User: The target is a SurA-like protein from Serinibacter salmoneus: MRSQARYAVVPVLTVLALTACTQQPGTAATVEGERITQAELAATVEDLDTLNGMASDPGQVLTSLIFAPVVVTASGDAGVGVSQAEATALLDEVAATAGLEPWDYAPGTIQIAELQLVSQYTASVAGLNEEIAVRAAEADVEVNPLYGEWSGASGVQPTQWPWLLEPATAAVG
The starting design is a 65-residue minibinder: SKSPAEIQAEQKKVFKEEMKELIKKVKKDGKSDKLLEGIRAFLYFFFDFYGFSEEEREELLKLLD

The predicted pose of the binder on its target:
């Protein structure tokens, strides 16, 4: 019957209302007074879980989001930086390897890909790892305890993201 | 060109050497507990990237004590 066309509008409104009413984004961390929200962290975790086909540790993802801008910025200052286009290309390659079509990755996901790429080159500049470590250590970081303790507990080592770079043990493969 | 394993081993070696030098400087200069703790968090994160064994991690962490 032709009146069913009016029927489709209601489901769209219901979906929007549920999303808007229930979401109260909290803070996952602050870095120099800048917030990394729980929503930003969740979007990044979702991208990584999809790319890897397995659940990521949100605390480890958060630690990456805290350190990524420090590493990427200091490396760029030293002449060994990477572009967001290169990071996106890495993510597209990982997606294709997983049998997925590329999508619009969260900003945090792109930052983690940048971190992964640039970390392979920090040794090529003498003293760069020292400068990065000092910048990271001097940053004013507070972490929501839901994700772990900064310095001690966040140093508990989950497995590296297998799609980006395997550690030295991957050389066995 | 270098294999991924050779690149990783070289990155790990340089990272280890530079962290040892940094810790030495910080302790010599009248160390800040805050700075040393921040270096500890940084080390834990990058140990995974460079595939540090448990023994290698303890070697560096011991320098912070």
């Amino acid at each position: 019957m032709r009146s069913q066309a009016r029927y489709a509008v209601v489901p769209v409104l219901t979906v929007l209302a549920l999303t808007a009413c229930t979401q109260q984004p909290g803070t996952a961390a602050t870095v120099e007074g800048e917030r990394i929200t729980q929503a930003e962290l969740a979007a990044t975790v979702e991208d990584l879980d999809t790319l890897n086909g397995m659940a990521s540790d949100p605390g480890q993802v958060l630690t990456s989001l805290i350190f990524a801008p420090v590493v990427v910025t200091a490396s760029g200052d030293a002449g060994v930086g990477v572009s967001q286009a290169e990071a996106t290309a890495l993510l597209d390659e990982v997606a294709a390897t997983a049998g997925l079509e590329p999508w619009d990755y969260a900003p945090g996901t792109i930052q983690i890909a940048e971190l992964q790429l640039v970390s392979q080159y920090t040794a090529s500049v003498a003293g760069l790892n020292e400068e990065i470590a000092v910048r990271a250590a001097e940053a004013d970081v507070e972490v929501n305890p839901l994700y772990g303790e900064w310095s001690g507990a966040s140093g508990v080592q989950p497995t590296q993201w297998p799609w980006l770079l395997e550690p030295a043990t991957a050389a066995v493969g | 060109s270098k294999s991924p394993a050779e690149i990783q081993a070289e990155q790990k070696k340089v990272f280890k050497e530079e962290m040892k030098e940094l810790i030495k400087k910080v302790k010599k200069d009248g160390k800040s507990d805050k700075l040393l703790e921040g270096i500890r968090a940084f080390l834990y994160f990058f140990f995974d990237f460079y595939g540090f064994s448990e023994e290698e991690r303890e070697e560096l962490l011991k320098l912070l004590d």
How does it sit?

Expert: Structures and outcomes here all come from computation, with no affinity measured. The binder's first helix runs along target Q120, A123 and the G127–E130 stretch, while its second sets phenylalanines against F67, V71, L115 and I132. Below, residues numbered 60 or higher are the target's and the rest are the binder's. Each step is compared with the parent, the best design so far.

User: What do E18→I, M19→L and F49→L do together?

Expert: In the first helix, E18 hydrogen-bonds to G127 and N129, and M19 touches N129 and A133. In the second, F49 rests on Q116 and S119. The variant is predicted to bind much more weakly. It has no reliable pose, and the three effects cannot be separated.

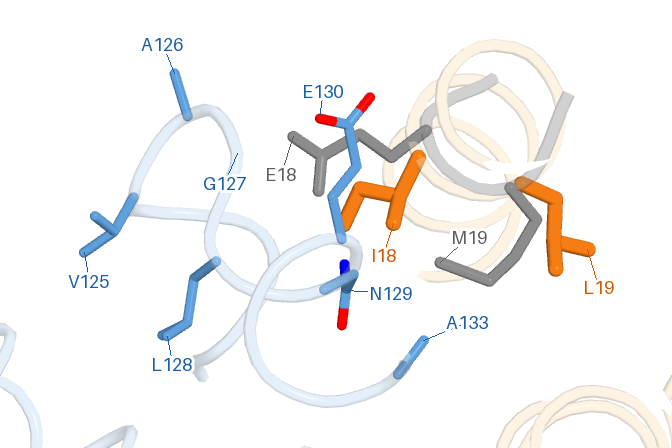
E18→I and M19→L overlaid on the parent's pose near G127, N129 and A133, with old side chains gray, new ones orange and target residues blue. In every panel, a dashed line is a polar contact in that particular model; the text follows the consensus of the predictions, so the two can differ.

User: And E18→L alone?

Expert: E18 bonds to the backbone of G127 and N129 and to the N129 side chain. Predicted binding is greatly reduced, with no trustworthy placement. Leucine's side chain cannot hydrogen-bond, which probably leaves those polar groups without a partner.

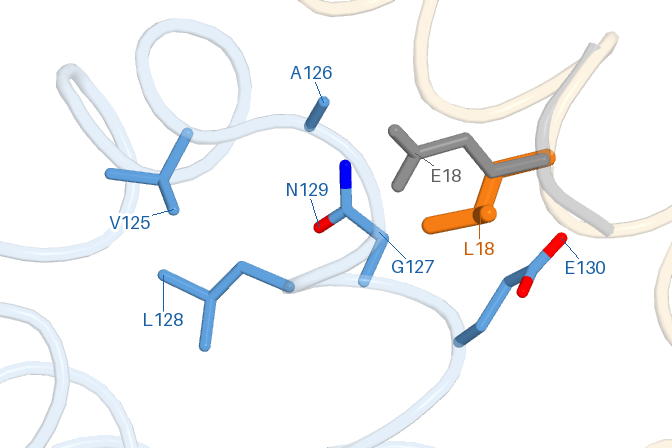
E18→L overlaid on the parent's pose beside G127, N129 and E130.

User: How about E18→R?

Expert: This replaces the same glutamate, which also lies against E130. Predicted binding drops sharply, and the pose is uncertain. Arginine donates hydrogen bonds where glutamate accepts them, so this site seems to need an acceptor.

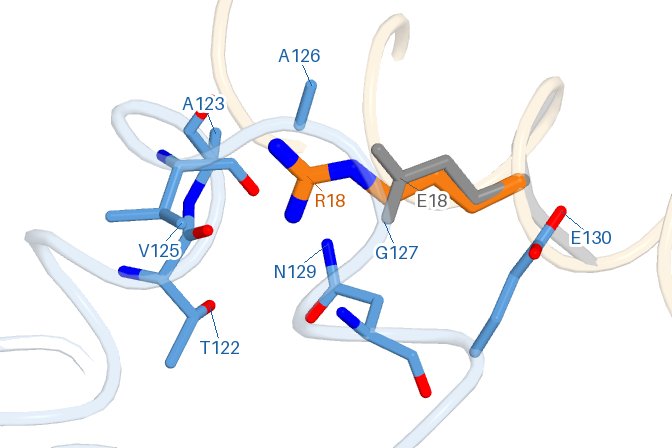
E18→R overlaid on the parent's pose near A123, G127 and N129.

User: What about L35→F, E37→D and D48→Q?

Expert: All are in the second helix. L35 grazes A137 and E138, E37 grazes S151 and G152, and D48 hydrogen-bonds to the Q160 backbone. The variant is predicted to bind more tightly and becomes the parent. F35 packs against A137 and E138, D37 against S151, and Q48 against P158. Binder I39 gains contact with A133 and A137, and L22 a backbone hydrogen bond with E130, though Y50 loses its bond to S119. Fuller packing may explain the gain, but no single substitution can be credited.

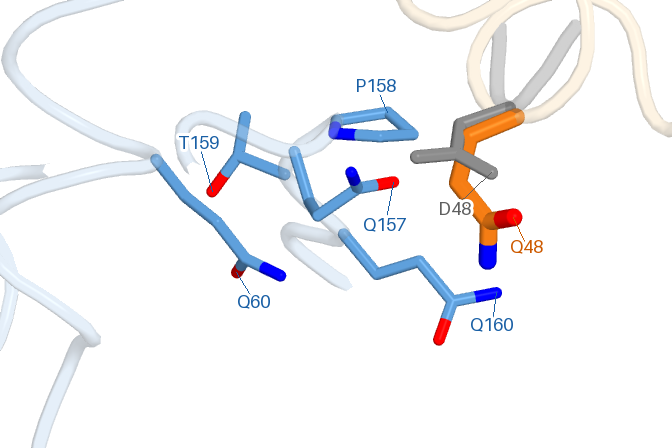
D48→Q beside target P158 and Q160.

User: What happens with E18→R, F35→V and F49→R?

Expert: E18 holds G127 and N129, F35 covers A137 and E138, and F49 meets Q116 and S119. Predicted binding is heavily reduced, and no dependable pose emerges. E18→R was already costly alone, so this says little about the other two.

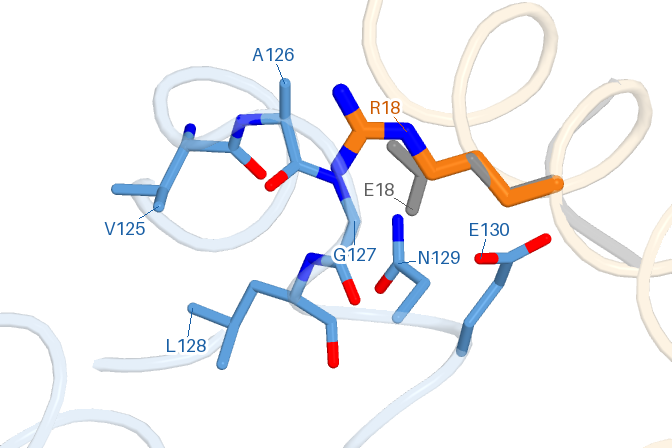
E18→R overlaid on the parent's pose along V125–E130.

User: And F35→I, I39→L and Y44→L?

Expert: F35 lies on A137 and E138, I39 on A133 and A137, and Y44 brushes A153 and P158. This combination is predicted to bind far more weakly. I35 keeps both partners, but L39 and L44 only skim the target, and E18 loses its bond to the N129 backbone. Side-chain shape probably matters here, beyond being hydrophobic.

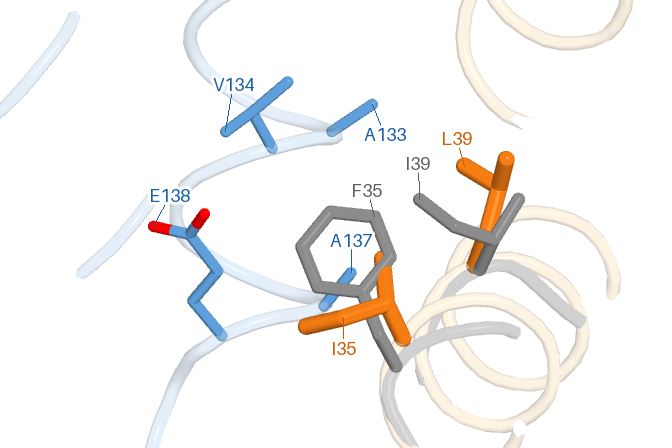
F35→I and I39→L facing A133, V134, A137 and E138.

User: What of A41→K, F42→I and Y50→A?

Expert: A41 touches W150, F42 sits against F67, I132 and A133, and Y50 lightly meets S119, T122 and N129. Predicted binding falls steeply, leaving no credible pose. Lysine may crowd W150, or losing two rings may leave gaps.

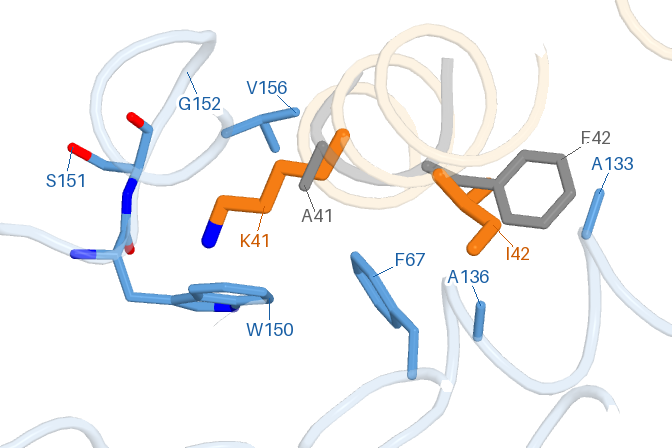
F42→I and A41→K near F67, A133 and W150.

User: What does Q11→S do?

Expert: Q11, in the first helix, hydrogen-bonds to the backbone of S119 and Q120 and leans on Q120 and A123. Predicted binding is improved, and S11 is carried forward. Serine only grazes these residues, so the contacts do not explain the gain. Perhaps a smaller side chain lets the helix settle more comfortably.

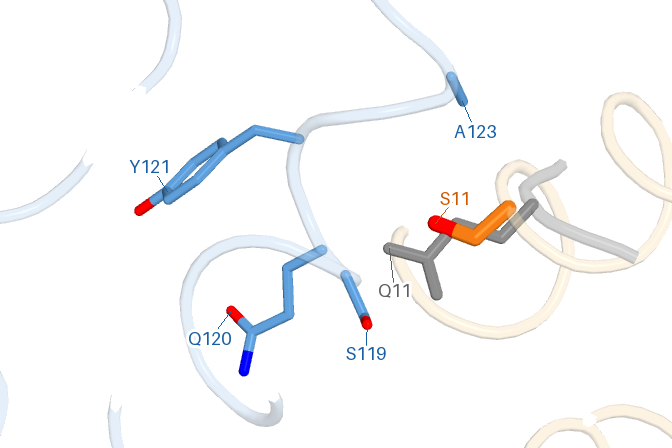
Q11→S opposite S119, Q120 and A123.

User: And F15→L?

Expert: F15 rests against N129. The leucine variant is predicted to bind much more weakly. L15 reaches A123 as well as N129, and binder F49 and Y50 gain contacts, but E18 loses its bond to the N129 backbone and its packing there. The ring may help hold E18 in position.

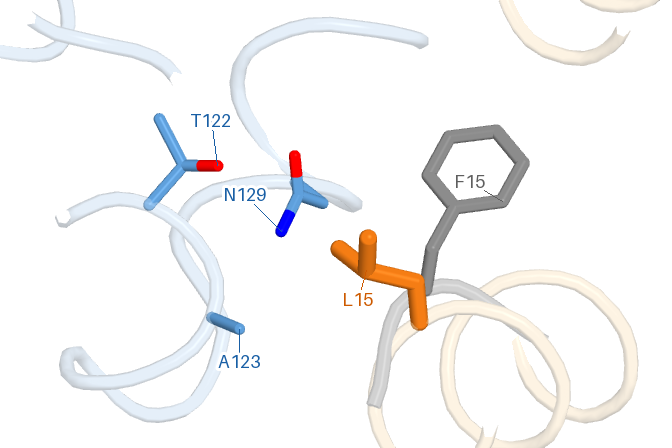
F15→L near T122, A123 and N129.

User: How does F35→Y fare?

Expert: In this parent, F35 touches V134, A137 and E138. Predicted binding is greatly reduced. Y35 keeps A137 and E138 but loses V134. The added hydroxyl may shift the ring, though so small a contact change hardly explains the size of the drop.

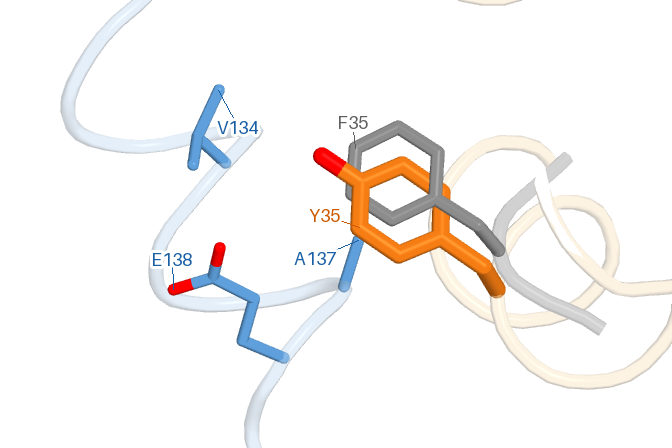
F35→Y beside V134, A137 and E138.

User: What about Q8→I, E18→N and K25→Y?

Expert: Q8 touches P167, E18 bonds to G127 and N129, and K25 forms a salt bridge with E130. Together they leave predicted binding far weaker. I8 and Y25 find no lasting partner, while N18 bonds to N129 and E130 but misses G127. The shorter reach and the lost salt bridge may both contribute.

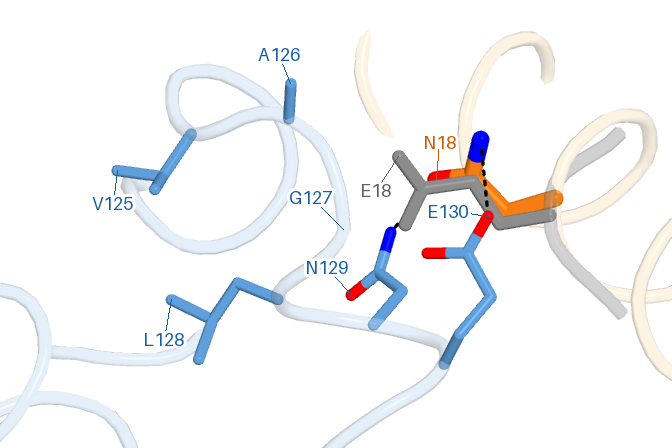
E18→N near G127, N129 and E130.

User: And F45→R?

Expert: F45, in the second helix, packs against T63, S64, F67 and L115. With arginine, the design is predicted to bind more weakly. R45 retains only F67 and L115, and although binder Q48 gains a hydrogen bond to Q60, E18 loses one to the N129 backbone. A flexible, charged chain probably fills this largely nonpolar patch less well than a ring.

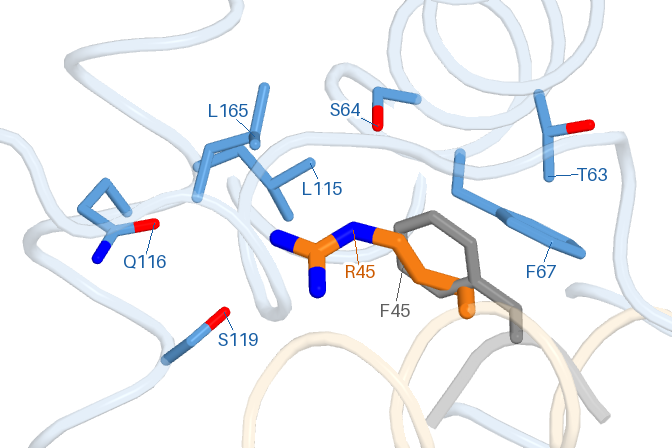
F45→R among T63, S64, F67 and L115.

User: What does F49→I do?

Expert: F49 lies across Q116 and S119. Predicted binding is essentially unchanged, and the parent stays. I49 makes only glancing contact with S119 and L165, suggesting that the ring's packing is dispensable.

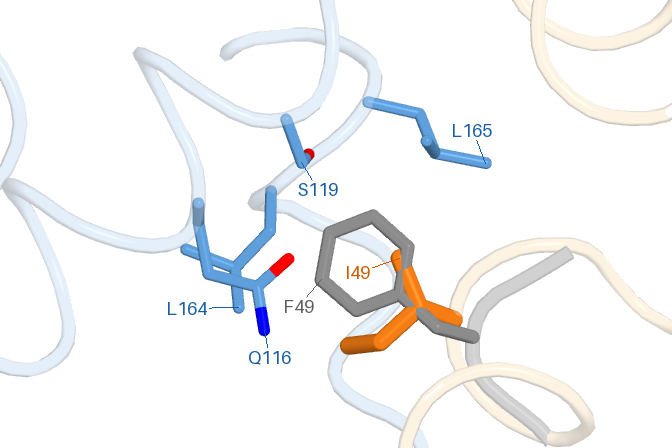
F49→I near Q116, S119 and L165.

User: How about P4→R, E21→M and L22→D?

Expert: Along the first helix, P4 brushes T169, E21 brushes E130, and L22 packs against E130 with a backbone hydrogen bond. The variant is predicted to bind far more weakly and cannot be placed reliably. Repulsion between D22 and target E130 is plausible, but that substitution is not isolated.

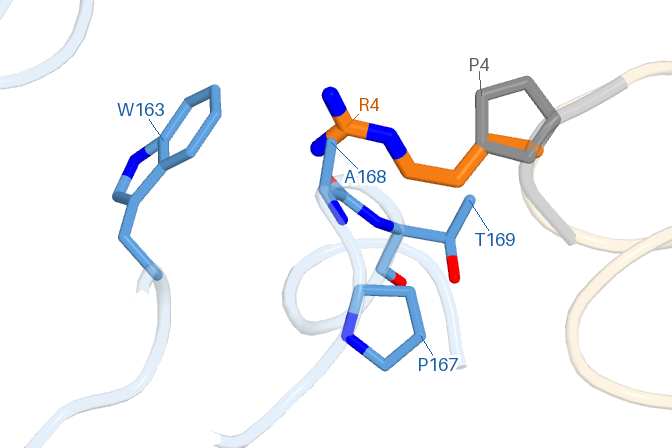
P4→R overlaid on the parent's pose near P167 and T169.

User: And Q8→H?

Expert: Q8 touches P167 from near the start of the first helix. Predicted binding stays about level, so Q8 is kept. H8 has no consistent partner, which suggests that this peripheral contact adds little.

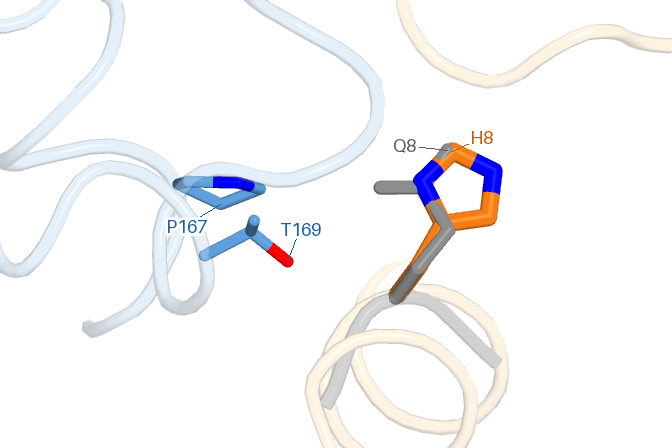
Q8→H near P167 and T169.

User: What about E18→N, D37→H and F49→D?

Expert: E18 bonds to G127 and N129, D37 skims S151, and F49 covers Q116 and S119. Predicted binding is sharply reduced, with no convincing pose. Losing E18 fits the earlier pattern, though the other substitutions may add to the cost.

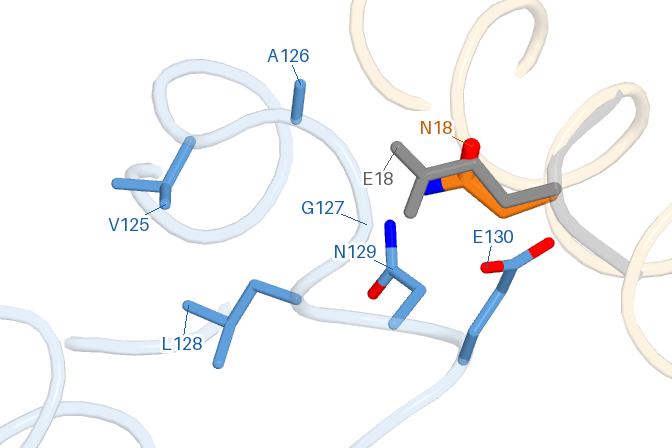
E18→N overlaid on the parent's pose along V125–E130.

User: What does E10→P do?

Expert: E10 only brushes A123. The proline variant is predicted to bind much more weakly. P10 has no steady target contact, but there was little to lose. More likely, proline, lacking a backbone NH, disturbs the first helix.

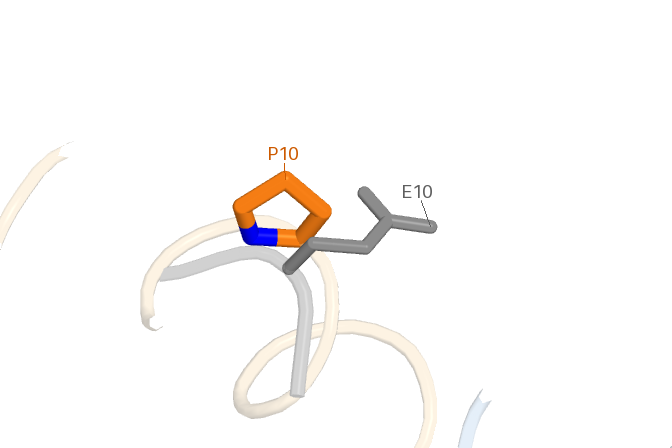
E10→P, with no target residue close enough to draw.

User: Which design comes out best, and what does this target want?

Expert: The best carries Q11→S, L35→F, E37→D and D48→Q, and is predicted to bind much more tightly than the start, with a confidently modelled interface: SKSPAEIQAESKKVFKEEMKELIKKVKKDGKSDKFLDGIRAFLYFFFQFYGFSEEEREELLKLLD

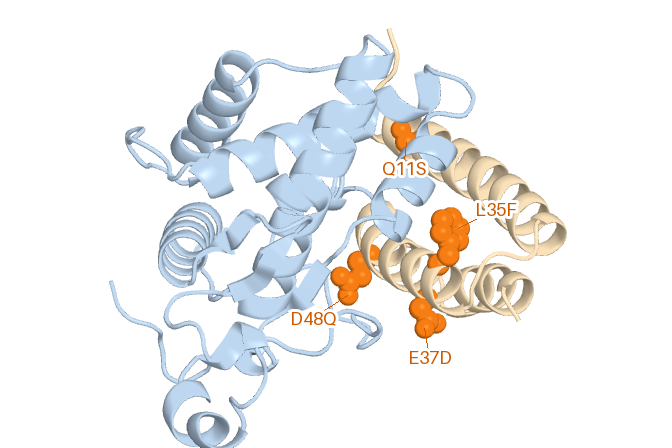
The whole final complex, target pale blue and binder pale orange, with side chains that differ from the start as orange spheres.

On the binder's first helix, the predictions favor glutamate at 18, accepting hydrogen bonds from target G127 and N129, with phenylalanine nearby at 15 and a small serine rather than glutamine at 11. L22 and K25 meet target E130 and look worth keeping, though they change only alongside other substitutions.

On the second helix, they favor phenylalanine at 35 against V134, A137 and E138, and at 45 against T63, S64, F67 and L115. I39 and F42 fill out the hydrophobic face, again without individual tests. Position 49 tolerates isoleucine, and position 8 histidine.

The predictions argue against leucine or arginine at 18, leucine at 15, tyrosine at 35, arginine at 45, and proline in the middle of the first helix.